# Tuning a minibinder against an RteC domain-containing protein

The target is an RteC domain-containing protein from Sphingobacterium.

Target sequence, possibly a single domain: MKYPLNKIIDKIHHQEEKFLSNSSCLIDAAKQMTFYLQGLLSAVKKYVLNEDLKNDEEEVQFFRTIKPQILGRLIYYNKVYRIDTTYAVTNGKMY

Starting minibinder sequence: MKEEKKKRIRELLEEFKEIMLKGAGKNPGDRELVREAVEKVIENPGDMEAFKQLLIKLLDVNKNVSDEDKFRVMEIVEEVQELIEELNQ

Every structure and every change in binding described here comes from prediction, not measurement.

## Round 1: L55A

With L55A, the binder's predicted association with the target deteriorates sharply. In the starting design, L55 on helix 3 rests against the target's F19 and F35. The alanine variant has no reliable bound structure, plausibly because a methyl group cannot fill the space beside those aromatic rings. The starting sequence remains the working design.

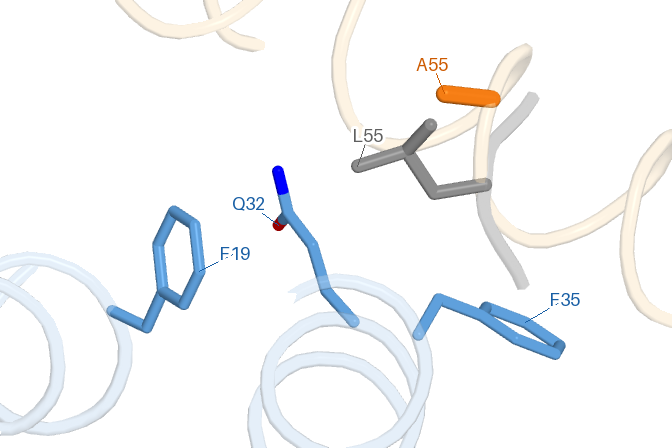
Binder swap L55A, with the old side chain gray, the new one orange, and target F19, Q32 and F35 blue. In every panel, a dashed line is a polar contact in that particular model; some don't hold up in repeat predictions, and the text doesn't count them.

## Round 2: E68D and V73L

Together, E68D and V73L seem to enhance predicted affinity. Both sit on binder helix 4, where D68 keeps the salt bridge to target K46 and L73, like the valine, touches target F35. Elsewhere, binder Q53 and N62 gain hydrogen bonds to target D28 and Q38, respectively, while binder K63 loses its bond to the backbone of target D84. Leucine's longer reach may suit F35, but neither swap is tested alone. Both enter the working design.

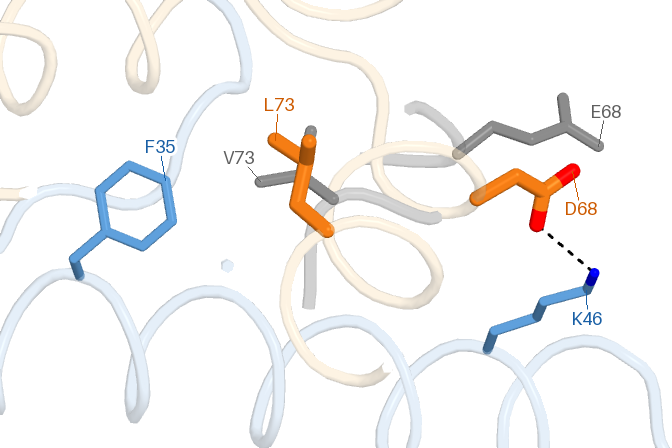
Binder swaps E68D and V73L, with target F35 and K46.

## Round 3: F16W and K63R

With F16W and K63R, interaction with the target is predicted to be strongly disfavoured. Binder F16, on helix 1, normally meets target F35, and K63, on helix 3, pairs with target D84. No dependable complex emerges for the variant. Arginine preserves the charge, which makes tryptophan's bulk a suspect, but the effects cannot be separated. Neither swap is kept.

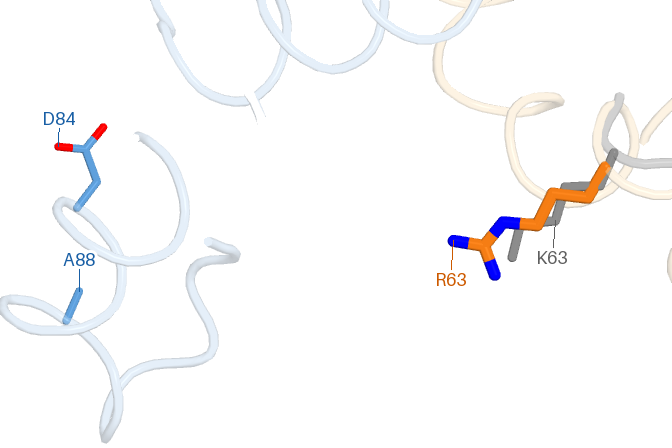
Binder swap K63R, with target D84 and A88.

## Round 4: L73F

Assuming the binder acquires L73F, the complex is expected to be less stable. The new ring still meets target F35 and also reaches G39, but binder V77 loses touch with F35, and binder K70 with target Q38. The larger side chain may gain its contact at its neighbours' expense. Leucine stays.

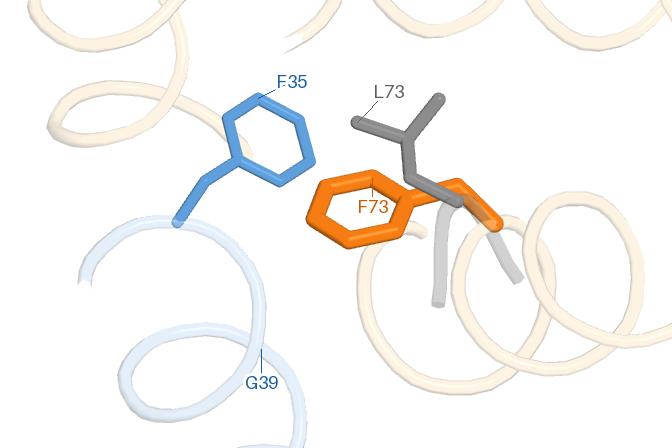
Binder swap L73F, with target F35 and G39.

## Round 5: E49D and E78F

If E49D and E78F are introduced, binding is predicted to weaken greatly. Binder E49, on helix 3, has no lasting contact with the target, whereas E78, on helix 4, forms a salt bridge with target K11 and a hydrogen bond with Y36. Phenylalanine can make neither, which may explain why the variant cannot be placed reliably, although E49D could contribute. Both are dropped.

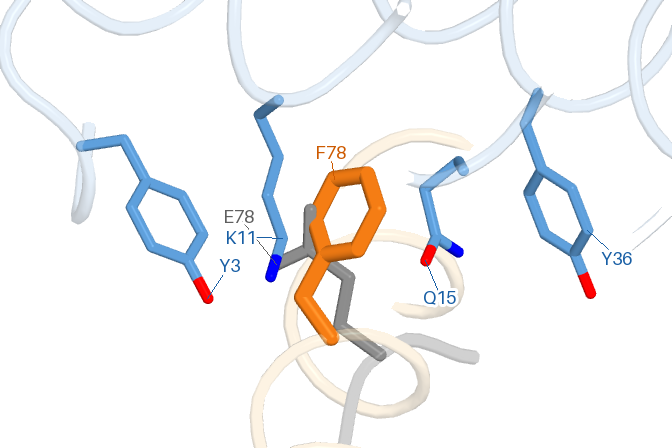
Binder swap E78F, with target Y3, K11, Q15 and Y36.

## Round 6: F16L and L73W

Binding-wise, the variant with F16L and L73W is predicted to be severely impaired. Both binder positions touch target F35 in the working design, and the variant has no convincing bound arrangement. Shrinking one side chain while enlarging the other may misshape the surface that receives this ring. The working design is unchanged.

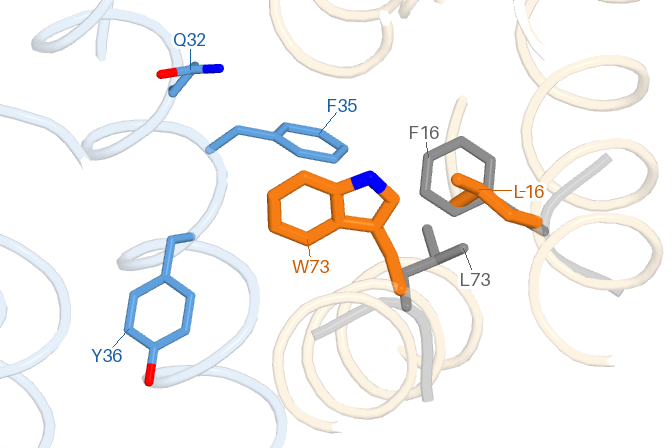
Binder swaps L73W and F16L, with target Q32, F35 and Y36.

## Round 7: N62F

With N62F, the modelled association seems to deteriorate. Binder N62, on helix 3, lies against target F35 and hydrogen-bonds to Q38. Phenylalanine touches both but cannot form that bond, and binder L73 loses its contact with F35. A small polar amide appears to suit this mixed polar and aromatic spot better, so N62 stays.

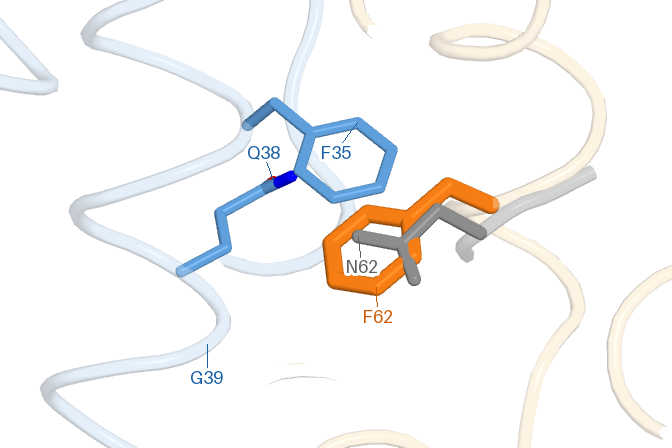
Binder swap N62F, with target F35, Q38 and G39.

## Round 8: L55F and L73V

L55F and L73V together seem to diminish predicted affinity. Binder F55 retains leucine's target partners, F19, Q32 and F35, and V73 still reaches F35. However, binder K52 slips off target F19, and binder Q53 loses its hydrogen bond to target D28. Keeping the same partners evidently need not preserve the fit. Because L73V undoes part of round 2, the blame cannot be pinned on L55F. Neither is retained.

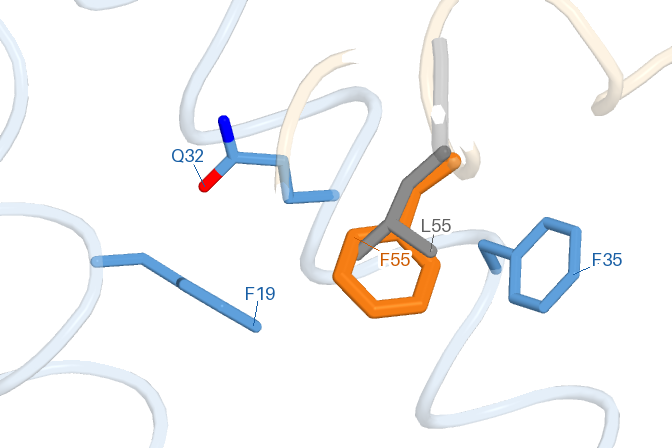
Binder swap L55F, with target F19, Q32 and F35.

## Round 9: F16Y and N64K

In the variant carrying F16Y and N64K, interaction is expected to be disfavoured. Binder Y16 still meets target F35, and position 64, on helix 3, makes no persistent contact before or after. The losses lie elsewhere, where binder K52, Q53 and K70 give up interactions with target F19, D28 and Q38, respectively. The contacts do not reveal which swap is responsible, and both are discarded.

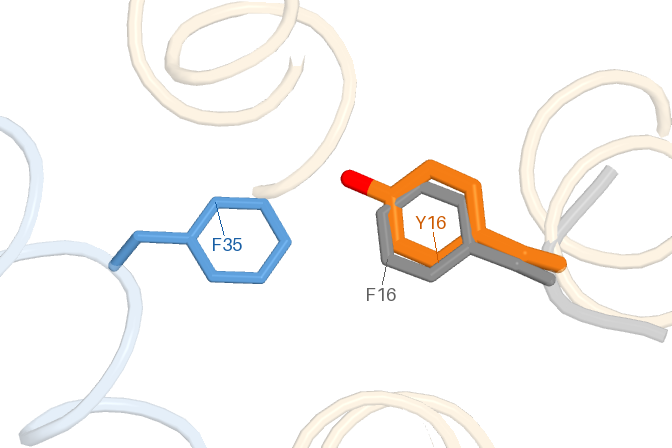
Binder swap F16Y, with target F35.

## Round 10: L58E

Should the binder acquire L58E, the complex is predicted to be far less stable. Binder L58, on helix 3, only grazes target F35, so direct contact hardly explains why the variant lacks a trustworthy bound structure. Perhaps the leucine supports the binder's own hydrophobic packing, where a charge would be costly. L58 stays.

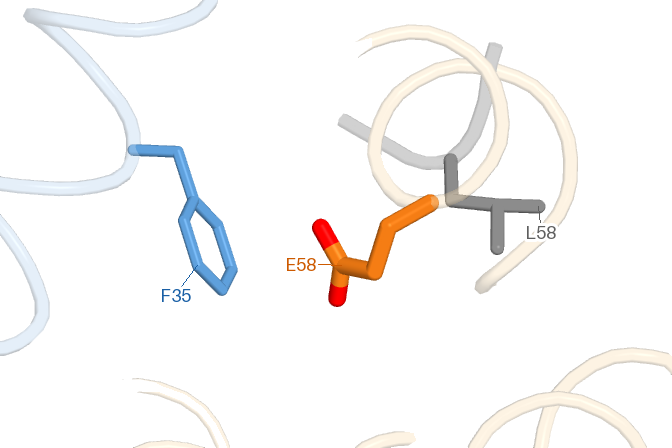
Binder swap L58E, with target F35.

## Round 11: N62M and V65Q

If N62M and V65Q are introduced, modelled binding weakens greatly. No clear binding mode remains. Methionine lacks the amide through which binder N62 bonds to target Q38, echoing round 7. Binder V65 sits in a loop without sustained target contact, though changing it could still matter. Neither swap goes forward.

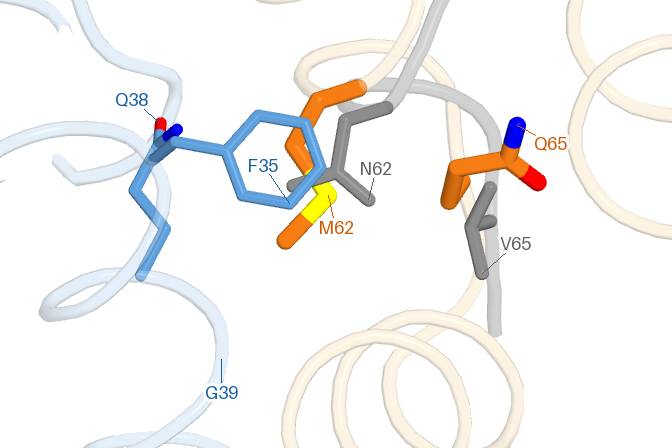
Binder swaps N62M and V65Q, with target F35, Q38 and G39.

## Round 12: V77S

In predicted binding, the V77S variant is impaired. Valine on binder helix 4 touches target F35, while the smaller, polar serine makes no lasting contact. Binder M20 now reaches F35, but binder K52 and L55 both lose target F19. This suggests that valine helps hold the hydrophobic patch together, and it stays.

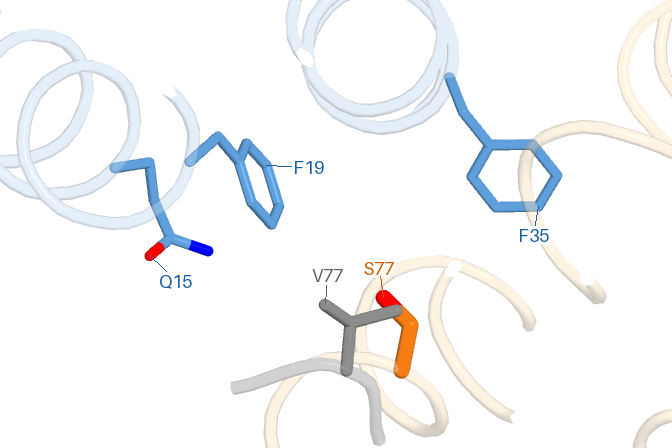
Binder swap V77S, with target Q15, F19 and F35.

## Round 13: E82Q

With E82Q, the predicted association seems to hold. Either side chain at this position on binder helix 4 only brushes target K18, so the charge appears to contribute little. With no clear gain, the working design keeps E82.

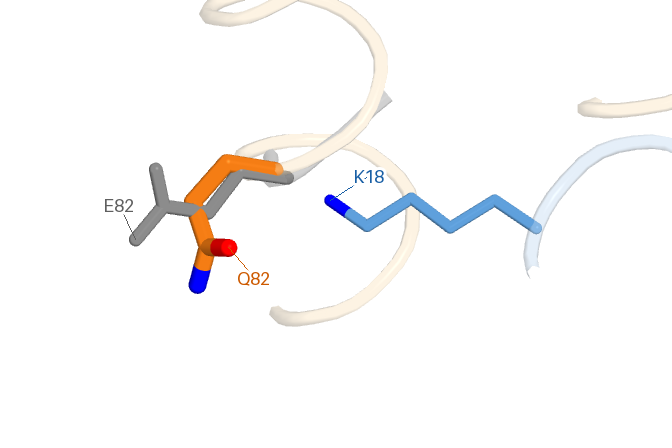
Binder swap E82Q, with target K18.

## Round 14: I56A

I56A seems to enhance predicted affinity greatly. On binder helix 3, isoleucine lies against target D28, K31 and Q32, all charged or polar, while alanine touches just D28 and K31. Binder K52 gains a hydrogen bond to the backbone of target K18 and bonds through its own backbone to target Q32. Binder M20 also reaches target F35, although some packing is lost, including that of binder D68 with target K46. Removing a branched hydrophobic group from a polar surface may let the helices settle together better. I56A joins the working design.

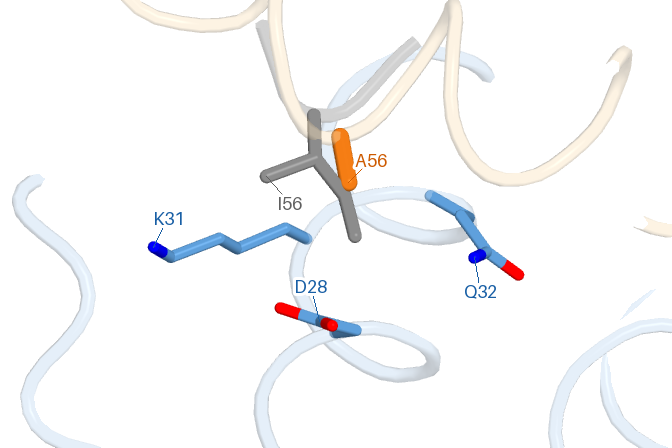
Binder swap I56A, with target D28, K31 and Q32.

## Round 15: F16A

With F16A, interaction is predicted to be strongly disfavoured. The swap removes the binder ring that meets target F35, and no credible complex is found. Because position 16 changes alone here, the loss can be assigned to it. The ring may support the interface, the binder's fold, or both. F16 stays.

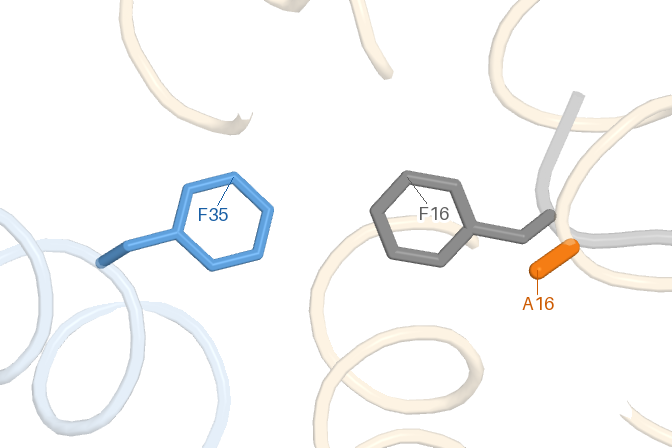
Binder swap F16A, with target F35.

## Round 16: F16E

Assuming the binder acquires F16E, the complex is expected to be far less stable. Again the binder has no well-defined position on the target. Glutamate is longer than alanine, but its charged tip is probably a poor partner for target F35. The swap is dropped.

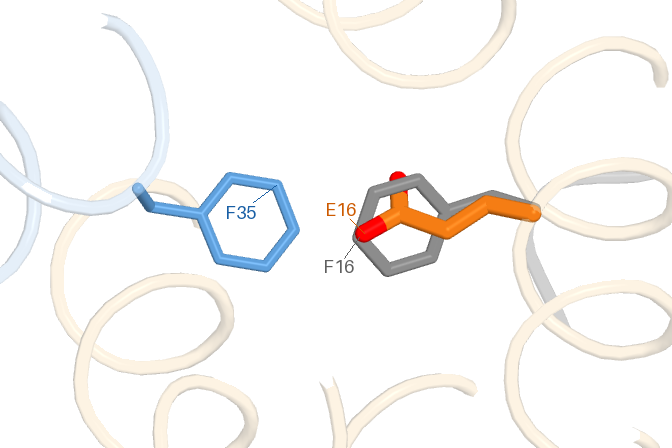
Binder swap F16E, with target F35.

## Round 17: E78F

If E78F is introduced alone, predicted binding weakens greatly. The binder's new ring lies against target Q15 and Y36, but the salt bridge to K11 and hydrogen bond to Y36 disappear. Binder L55 also loses target F19. Nonpolar contact apparently cannot replace glutamate's polar interactions, which supports the suspicion from round 5. E78 stays.

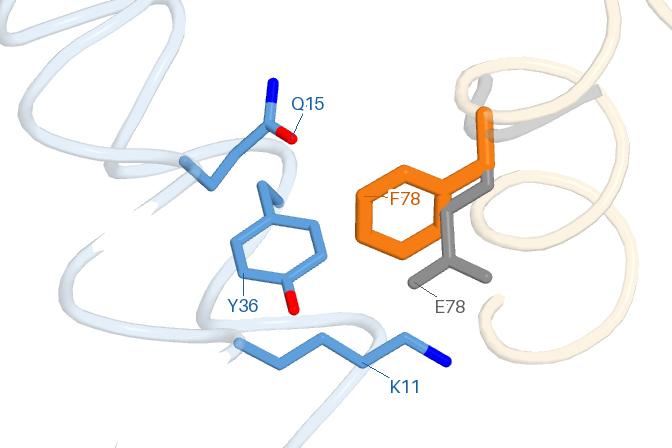
Binder swap E78F, with target K11, Q15 and Y36.

## Round 18: L55F and E78R

Binding-wise, the variant with L55F and E78R is predicted to be severely impaired. It gives no reliable complex, so any explanation rests on the old contacts. Arginine would put a positive charge near target K11, and phenylalanine might crowd target F19, Q32 and F35. Either could be costly, and neither is kept.

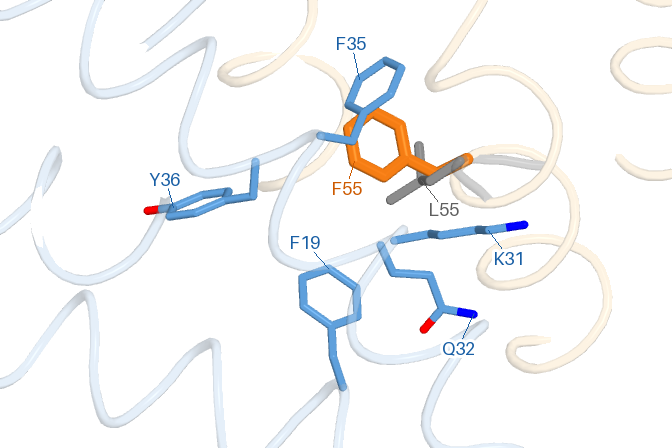
Binder swap L55F, with the variant laid onto the earlier design's pose beside target F19, K31, Q32, F35 and Y36.

## The final design

The best design carries I56A, E68D and V73L. It is predicted to bind far better than the starting design, and its interface is modelled with confidence.

Final sequence: MKEEKKKRIRELLEEFKEIMLKGAGKNPGDRELVREAVEKVIENPGDMEAFKQLLAKLLDVNKNVSDDDKFRLMEIVEEVQELIEELNQ

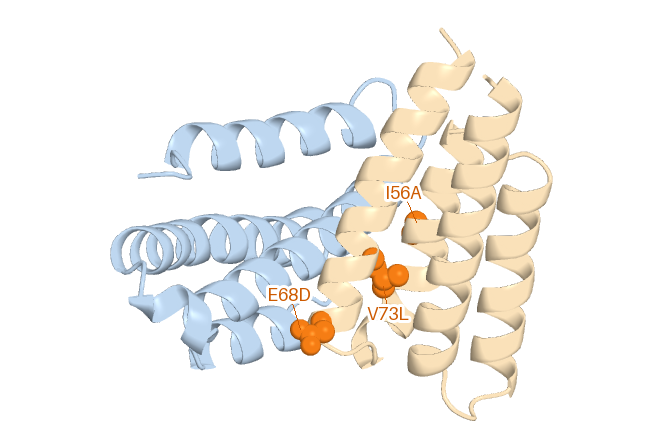
The whole final complex, with the target pale blue, the binder pale orange and the side chains that differ from the start as orange spheres.

## What this target wants

The predictions favour a closely fitted hydrophobic surface around target F35, supplied by binder F16, M20, L55, L59 and L73, with L55 also covering target F19. Among the residues tried, phenylalanine at 16, leucine at 55, 58 and 73, and valine at 77 fare best, though several comparisons involve paired swaps. At binder position 56, facing target D28 and K31, small alanine is strongly preferred to isoleucine.

Around that centre, the predictions favour matched polar groups: an amide at binder 62 for target Q38, and a carboxylate at binder 78 for target K11 and Y36. The final model also pairs binder K63, D67 and E85 with target D84, K45 and K18, respectively, and rests binder F71 and M74 near target A43 and L40, but none of these positions is tested alone.

The changes to avoid, on these predictions, are trimming binder F16 or L55 to alanine, placing charged or small polar groups in the hydrophobic patch, enlarging L73 to an aromatic residue, and trading the polar bonds of N62 or E78 for hydrophobic bulk.